# Side-chain replacements in a minibinder against a limonene-1,2-epoxide hydrolase domain

The target was a limonene-1,2-epoxide hydrolase domain-containing protein from Pseudomonadota, possibly represented here by just one domain.

Target sequence: MTKQEEIVLNFIGAYGKSWPADLAAALEPLAEDAYYQIVVPTIPPVVGRDRILAEHELMKQKVLDQRHDMKSWGSHGNTVFTERVDWSLRNGKWSPVPLVAVFDLNDDGQIVAWREYLDLVHISKSHGLTVDQMIESLDLDLNSASA

The starting design was an 86-residue minibinder.

Starting sequence: SKKSERTVKIIVKILYILAPILVRVLEDGGDEGKEIFKKMRKAMRTGKADEEDFRKVFKALLKLLEGMSEEKAEKLKKLIRDYLSQ

This is the structural model for those sequences.
Amino acid sequence: MTKQEEIVLNFIGAYGKSWPADLAAALEPLAEDAYYQIVVPTIPPVVGRDRILAEHELMKQKVLDQRHDMKSWGSHGNTVFTERVDWSLRNGKWSPVPLVAVFDLNDDGQIVAWREYLDLVHISKSHGLTVDQMIESLDLDLNSASA
Amino acid sequence: SKKSERTVKIIVKILYILAPILVRVLEDGGDEGKEIFKKMRKAMRTGKADEEDFRKVFKALLKLLEGMSEEKAEKLKKLIRDYLSQ
């Protein structure tokens, strides 16, 4: 296991254990200017650790618990790939989300990018929503309307 | 952009403090509360916020919070009042 893989696996473990408690501490491995993209490419990234924390605190109000089932991982330099099934508890129901997450680290071992690839149709159906409704729930985005 | 960035920074702080009481604020605020939240989250994500529009949004949010006395609500009211006084 590389140092980079160890950093990311520890982050995912601490992040999962922080629900619903202390997300601020769990997100400390993020660089101040890190970005998080919950669904590549459809949902634009959230940039800045303070913004990422605010988004996750909002998500915490609907996702009461979560669990990360790690399947496999690998790395190339400062880029770490993880394949998981993430489970979230919403409205009394556990729903699985298979995903691949890609993390970029800087030379100081901080996470500078955190982006996720998953099936938006699958998640939408799991929540009883249309894809457009799910996008609206995940993204109140002005980017399509703003220059 | 300079005023926009300052306004966005305040929005991020508001959303962070609001998160633990959001369900209650939305229940008390109904459709208006939902619209206020939607506007703030949109501004946080885009990094763009018109100062005059958001002064109106913050006044509306302050009004929704007036009947709430828990620590997070008091913190929000102080933050909003301090911002509006400028």

The site comprised a helical stretch of the target from D50 to K62, the loop from I43 to V46, and a helix end and loop from E136 to D141. The binder faced it with its first two helices. All structures and binding outcomes here were computed rather than measured. Each candidate was made from, and compared with, the best design so far, called the template.

## P20S

P20, in the binder's first helix, only grazed the target's Q61. For binding, the replacement with serine was predicted to be harmful, and the starting design remained the template.

The candidate could not be placed reliably on the target. Such a faint contact hardly explained the loss, though proline may have been shaping the helix in a way serine could not.

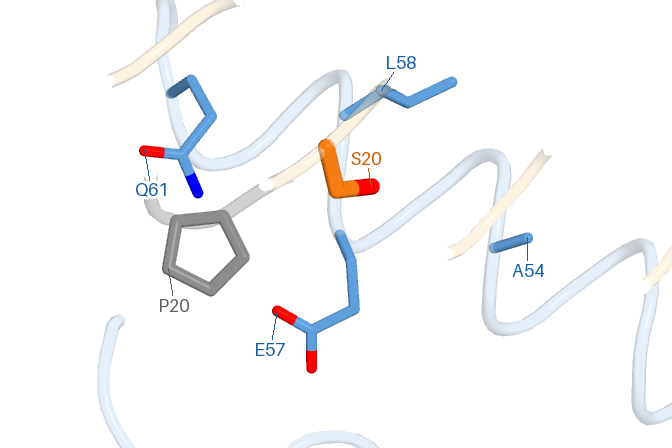
P20S laid onto the earlier pose near the target's E57, L58 and Q61, with the old side chain gray, the new one orange and target residues blue. Here and below, any dashes link polar atoms that lie close in one sampled model; a bond that most other predictions lack is treated as absent in the text.

## Y16R

Y16, also in the first helix, lay against the target's L53 and E57. The prediction was that arginine enhanced binding, and this candidate became the template.

R16 kept those contacts, reached the target's A54 and formed a salt bridge with E57. Its long stem could probably cover the nonpolar surface while its tip supplied a charge that tyrosine lacked. Elsewhere, the binder's V12 lost touch with the target's R51, and its M44 with A54.

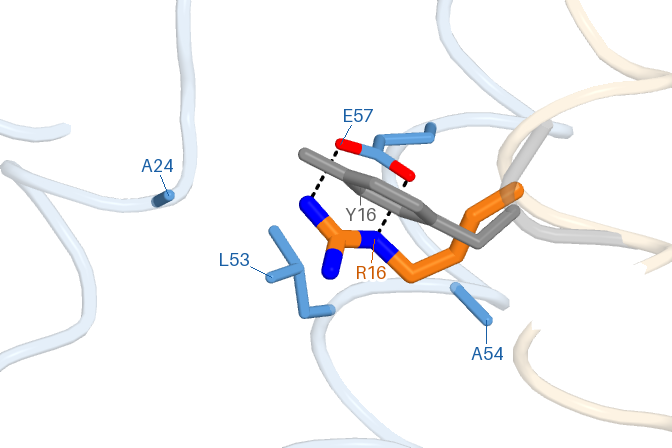
Y16R beside the target's L53, A54 and E57.

## M44K

M44, in the binder's second helix, rested on the target's R51 and E55. The binder bearing lysine was predicted to hold the target far less well than the template did.

No dependable pose emerged. Lysine resembles methionine in length, but its positive charge may have been unwelcome so close to the target's R51, even with E55 nearby.

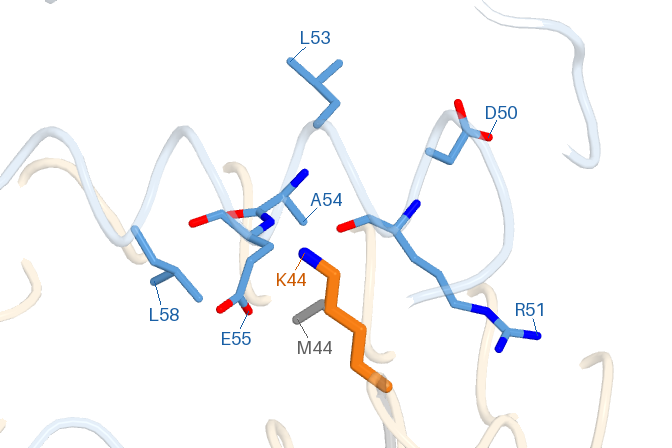
M44K laid onto the earlier pose near the target's R51, A54 and E55.

## R16K

The binder's R16 lay across the target's L53, A54 and E57, pairing with the glutamate. Lysine here was detrimental to predicted binding and was not kept.

The model was uncertain where this candidate sat. Since the charge was preserved, arginine's extra reach or its broad, flat guanidinium group probably mattered.

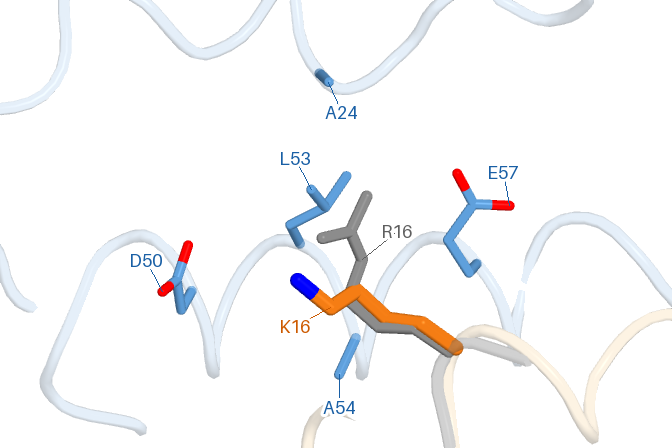
R16K near the target's L53, A54 and E57.

## R41M

R41, in the second helix, formed a salt bridge with the target's E55 and touched D141. The computed verdict on methionine was a large reduction in binding.

There was no trustworthy pose to inspect. Methionine offers a long nonpolar chain but cannot pair with a carboxylate, so losing the charge beside this acidic patch was the likely cause.

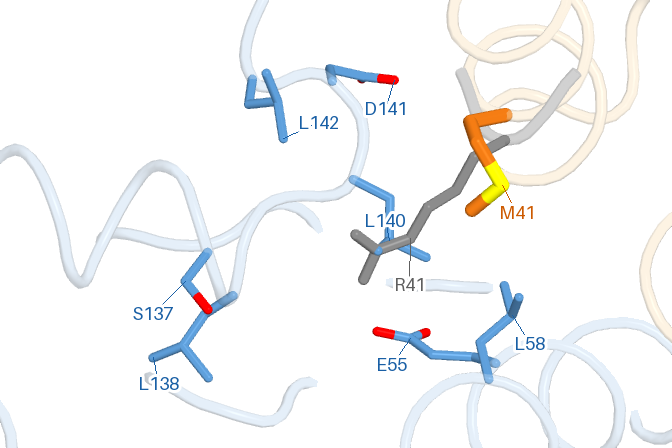
R41M near the target's E55, S137, L138 and D141.

## M44S

The template still had M44 against the target's R51 and E55. With serine there, the binder was predicted to hold the target better, and M44S was carried forward alongside Y16R.

S44 gave up the methionine's packing and made a backbone hydrogen bond to the target's R51. Its neighbours gained: the binder's V12 returned to R51, R41 settled against L58, and R45 against E55. A small, neutral side chain may have let the second helix seat more snugly.

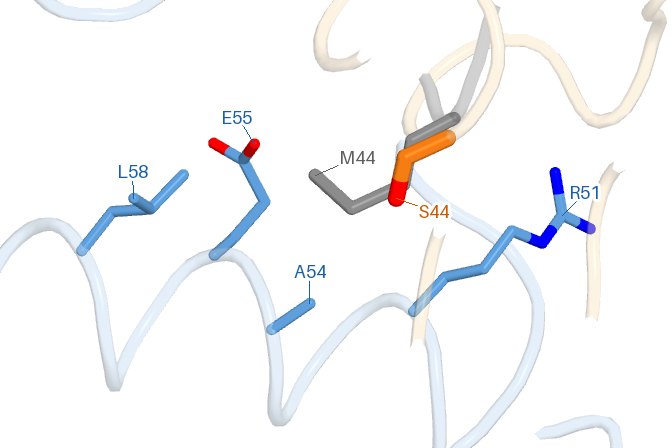
M44S near the target's R51, A54 and E55.

## V12I + L22V

In the first helix, V12 sat against the target's D50 and R51, while L22 just brushed L58. Together, these replacements were predicted to be very harmful to binding, and neither was kept.

The complex could not be modelled with confidence. Isoleucine might have crowded the contact, or valine might have weakened the helix, but neither was tested alone.

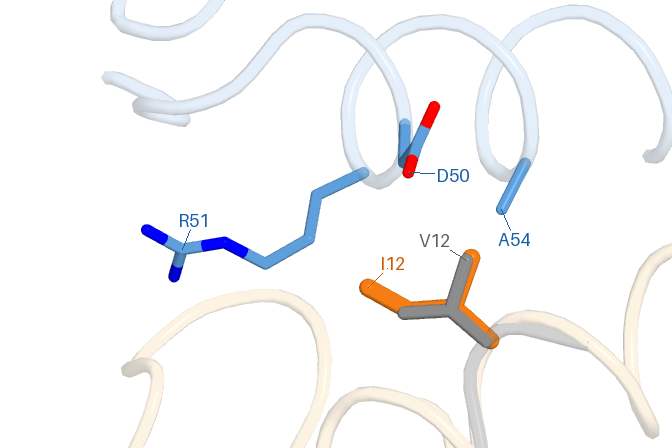
V12I, from V12I + L22V, laid onto the earlier pose near the target's D50, R51 and A54.

## L15F + I21V

The binder's L15 made only glancing contact with the target's L58, and I21 had no consistent partner on the target. The pair greatly enhanced predicted binding, and both entered the template.

F15 lay against the target's A54 and L58, while V21 still made no lasting contact. Further along the helix, P20 and V23 now rested on the target's Q61, and E27 formed a salt bridge with K62. An aromatic ring covering a nonpolar patch was a plausible explanation, but an indirect contribution from V21 could not be excluded.

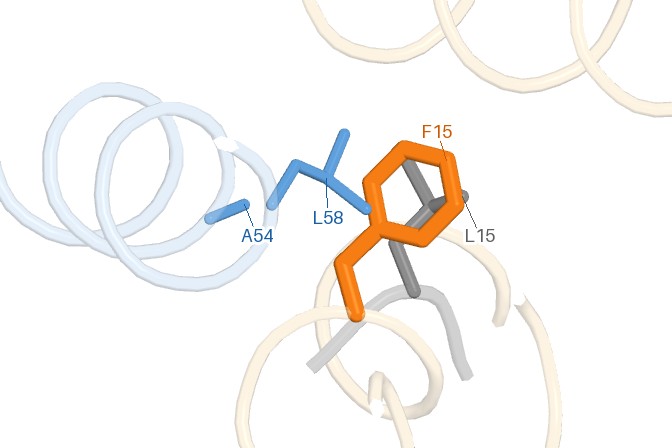
L15F, from L15F + I21V, beside the target's A54 and L58.

## R16Q

In the new template, the binder's R16 rested on the target's L53 and A54, no longer paired with E57. The glutamine version was expected to bind far more weakly than the template.

Its placement was unreliable. Glutamine is shorter and neutral, so it may have covered less surface and forfeited a looser attraction to the target's nearby carboxylates. Taken with the tyrosine and lysine results, this suggested a need for both arginine's shape and its charge.

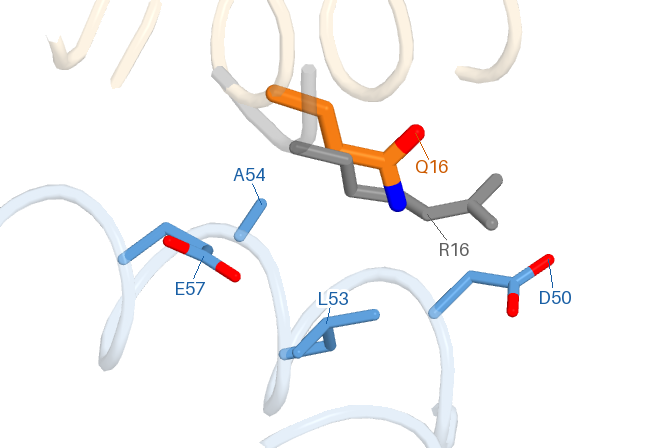
R16Q near the target's L53, A54 and E57.

## P20S + S44K

The binder's P20 now leaned on the target's Q61, and S44 lightly touched R51 and A54. For predicted binding, the combination was severely harmful.

No convincing pose was found. Serine at 20 and lysine at 44 had each fared poorly in earlier templates, so either or both could have been responsible.

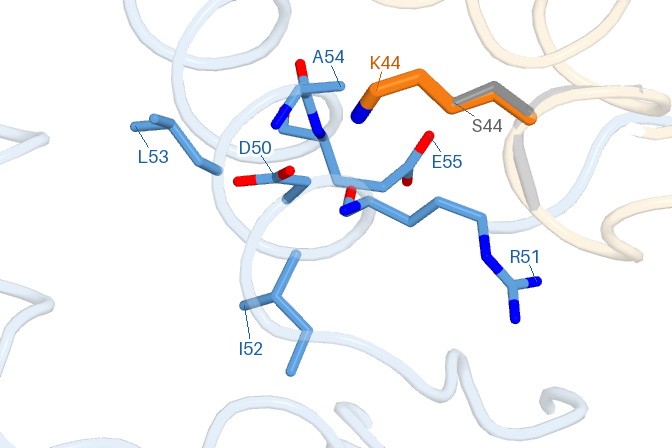
S44K, from P20S + S44K, laid onto the earlier pose near the target's R51, A54 and E55.

## P20S in the current template

This candidate changed only the binder's P20, which lay against the target's Q61. The calculation indicated sharply reduced binding.

S20 scarcely reached Q61, and on the other helix R45 lost its packing against the target's D139. The proline ring probably offered a better surface than serine. Since serine had also lost when this contact was faint, helix geometry may have mattered too.

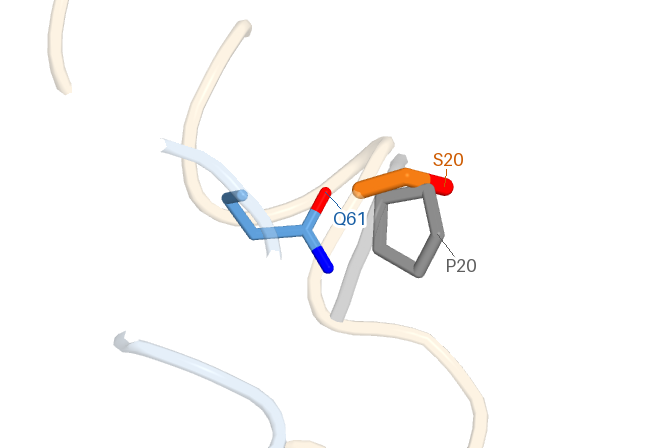
P20S beside the target's Q61.

## G29A

G29, in the binder's first helix, had no persistent contact with the target. The binder bearing alanine was predicted to bind much worse than the template.

It could not be positioned with any certainty, and the contacts offered no explanation. Glycine tolerates backbone angles and tight spaces that alanine does not, so the effect may have arisen within the binder.

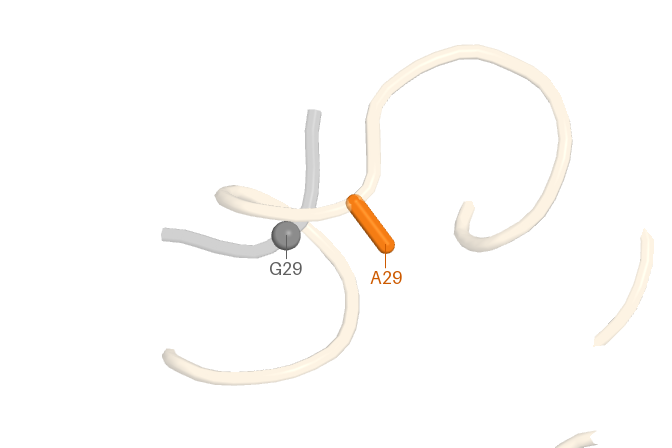
G29A, with no target residue close enough to be drawn.

## I17L

I17, in the first helix, likewise made no regular contact with the target. Leucine in its place was strongly unfavorable for computed binding.

L17 did not engage the target either, leaving the result unexplained by contacts. Moving the side chain's branch point might have disturbed the binder's own packing.

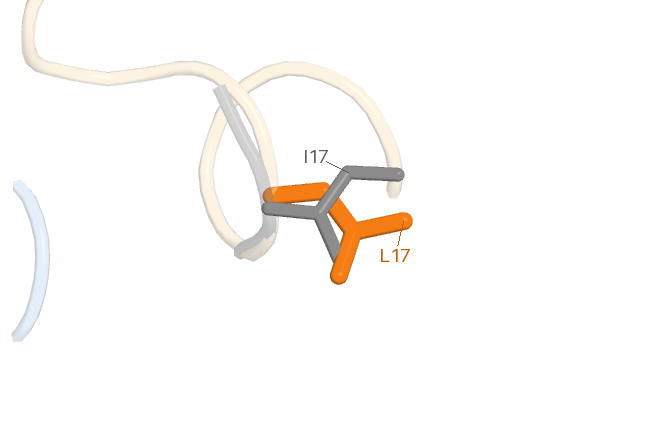
I17L, with no target residue near enough to be shown.

## S44K

The binder's S44 only skimmed the target's R51 and A54. On its own, lysine here was predicted to reduce binding greatly.

Again the pose was uncertain. Lysine had now lost to both methionine and serine, with serine the best of the three. That order suggested that bulk was a handicap here, and that positive charge beside the target's R51 made it worse.

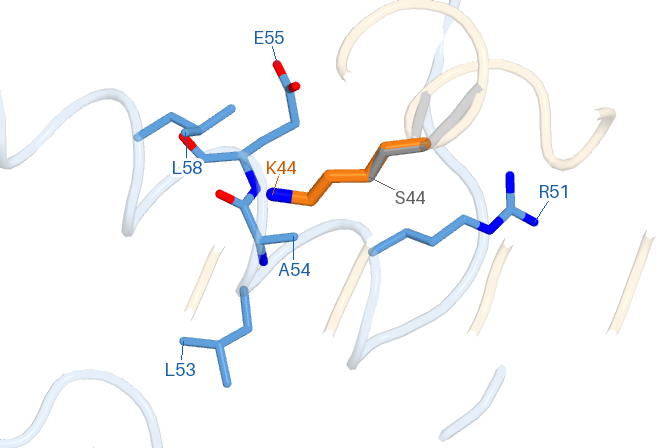
S44K laid onto the earlier pose near the target's R51, A54 and E55.

## P20N + R45V

The binder's P20 rested on the target's Q61. R45, in the second helix, formed salt bridges with the target's E55 and D139, lay against V46, hydrogen-bonded to the backbone of P44, and used its own backbone to bond with R51. The doubly replaced binder was predicted to hold the target far less well than the template.

No reliable complex emerged. Valine could not reproduce arginine's polar network, but the proline was removed too, so the blame could not be apportioned.

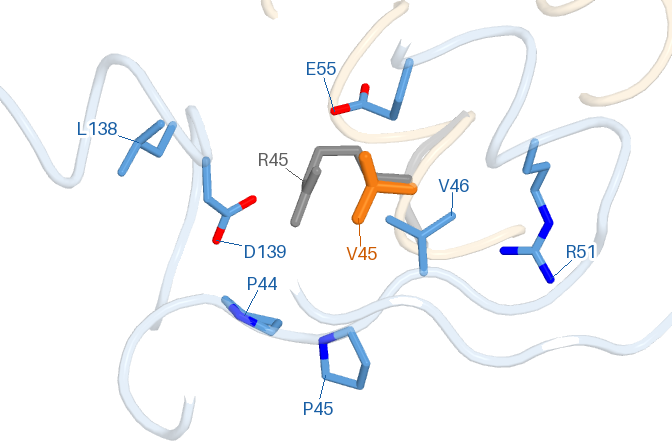
R45V, from P20N + R45V, laid onto the earlier pose near the target's P44, V46, E55 and D139.

## K38F

K38, in the second helix, paired with the target's E136 and lay along L140. Phenylalanine was very damaging to predicted binding.

F38 found no steady partner, and the binder's R45 lost its packing against the target's D139. Lysine apparently served both its partners, with a flexible stem for the leucine and an amine for the glutamate, whereas the rigid ring served neither.

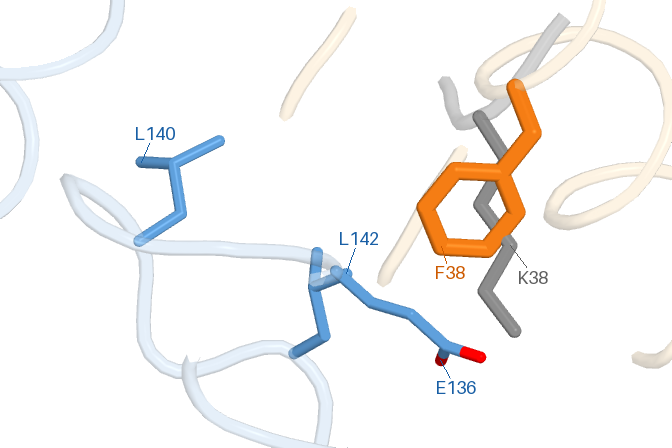
K38F near the target's E136, L140 and L142.

## R45M

Here the binder's R45 was replaced alone, at the centre of its network with the target's P44, V46, R51, E55 and D139. The prediction was a large drop in binding.

M45 touched the target's V46, E55 and L140, but the salt bridges and hydrogen bonds were gone and the pose shifted. The binder's V12 came away from R51, K38 from L140, and R41 from L58. The arginine's polar interactions had probably been holding the whole binder in register.

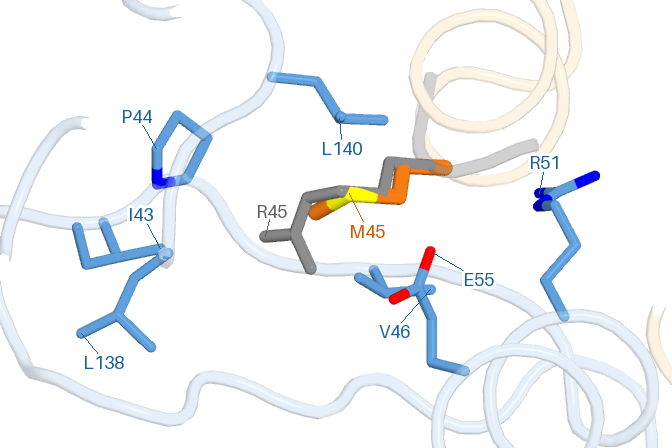
R45M near the target's P44, V46, E55 and L140.

## A19E

A19, in the first helix, sat against the target's E57 and Q61. With glutamate there, the binder was expected to bind much more poorly than the template.

The model could not settle on a credible pose. A larger, negative side chain probably met both crowding and repulsion at the target's E57.

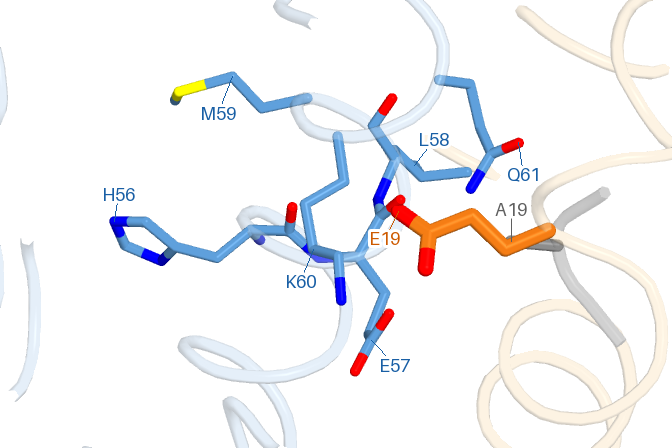
A19E laid onto the earlier pose near the target's E57, L58 and Q61.

## A19P

This candidate also replaced the binder's A19, next to the target's E57 and Q61. For binding, proline was predicted to be highly detrimental.

P19 kept the contact with Q61 but lost E57. Proline has no backbone NH to donate, and placing one directly before P20 probably distorted the helix where it met the target.

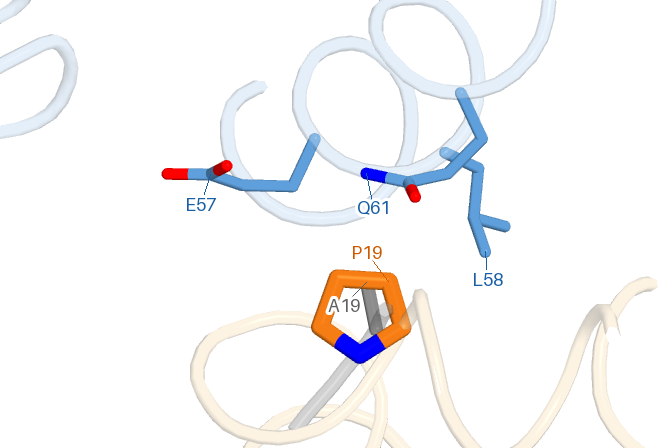
A19P near the target's E57, L58 and Q61.

## The resulting design

The best design overall carried L15F + Y16R + I21V + M44S. It was predicted to bind far better than the starting design, and its interface was modelled with confidence.

Final sequence: SKKSERTVKIIVKIFRILAPVLVRVLEDGGDEGKEIFKKMRKASRTGKADEEDFRKVFKALLKLLEGMSEEKAEKLKKLIRDYLSQ

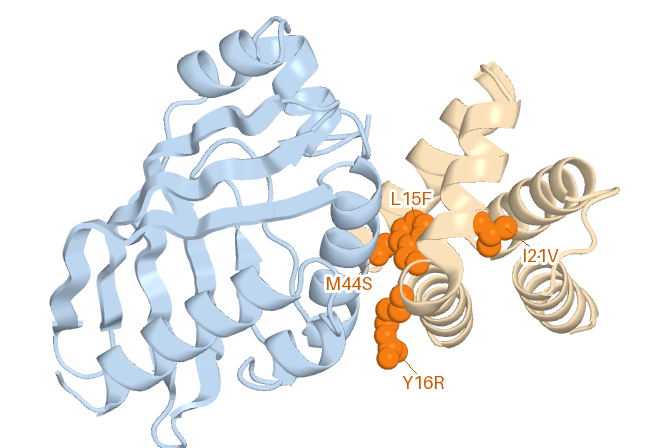
The whole final complex, with the target pale blue, the binder pale orange and the side chains that differ from the start as orange spheres.

## What this target wants from a binder

On the binder's second helix, the predictions favored long, positive side chains facing the target's acidic groups: R45 for E55 and D139, R41 for E55, and K38 for E136. Both arginines also donated hydrogen bonds to the target's backbone, and every nonpolar substitute tried at these positions lost heavily. This did not extend to position 44, beside the target's R51, where small, neutral serine did best and lysine is one to avoid.

On the first helix, the predictions favored a close fit along the target's helix. That meant arginine at 16 over L53 and A54, in preference to tyrosine, lysine or glutamine; alanine at 19 by E57, rather than glutamate or proline; and proline at 20 against Q61. The best design also had F15 over the target's A54 and L58, though its benefit was never separated from that of I21V. The binder's V12, V23, E27 and F37 added contacts whose individual worth was untested.

Finally, the predictions favored leaving the binder's I17 and G29 alone. Neither made steady contact with the target, yet even conservative replacements there were costly.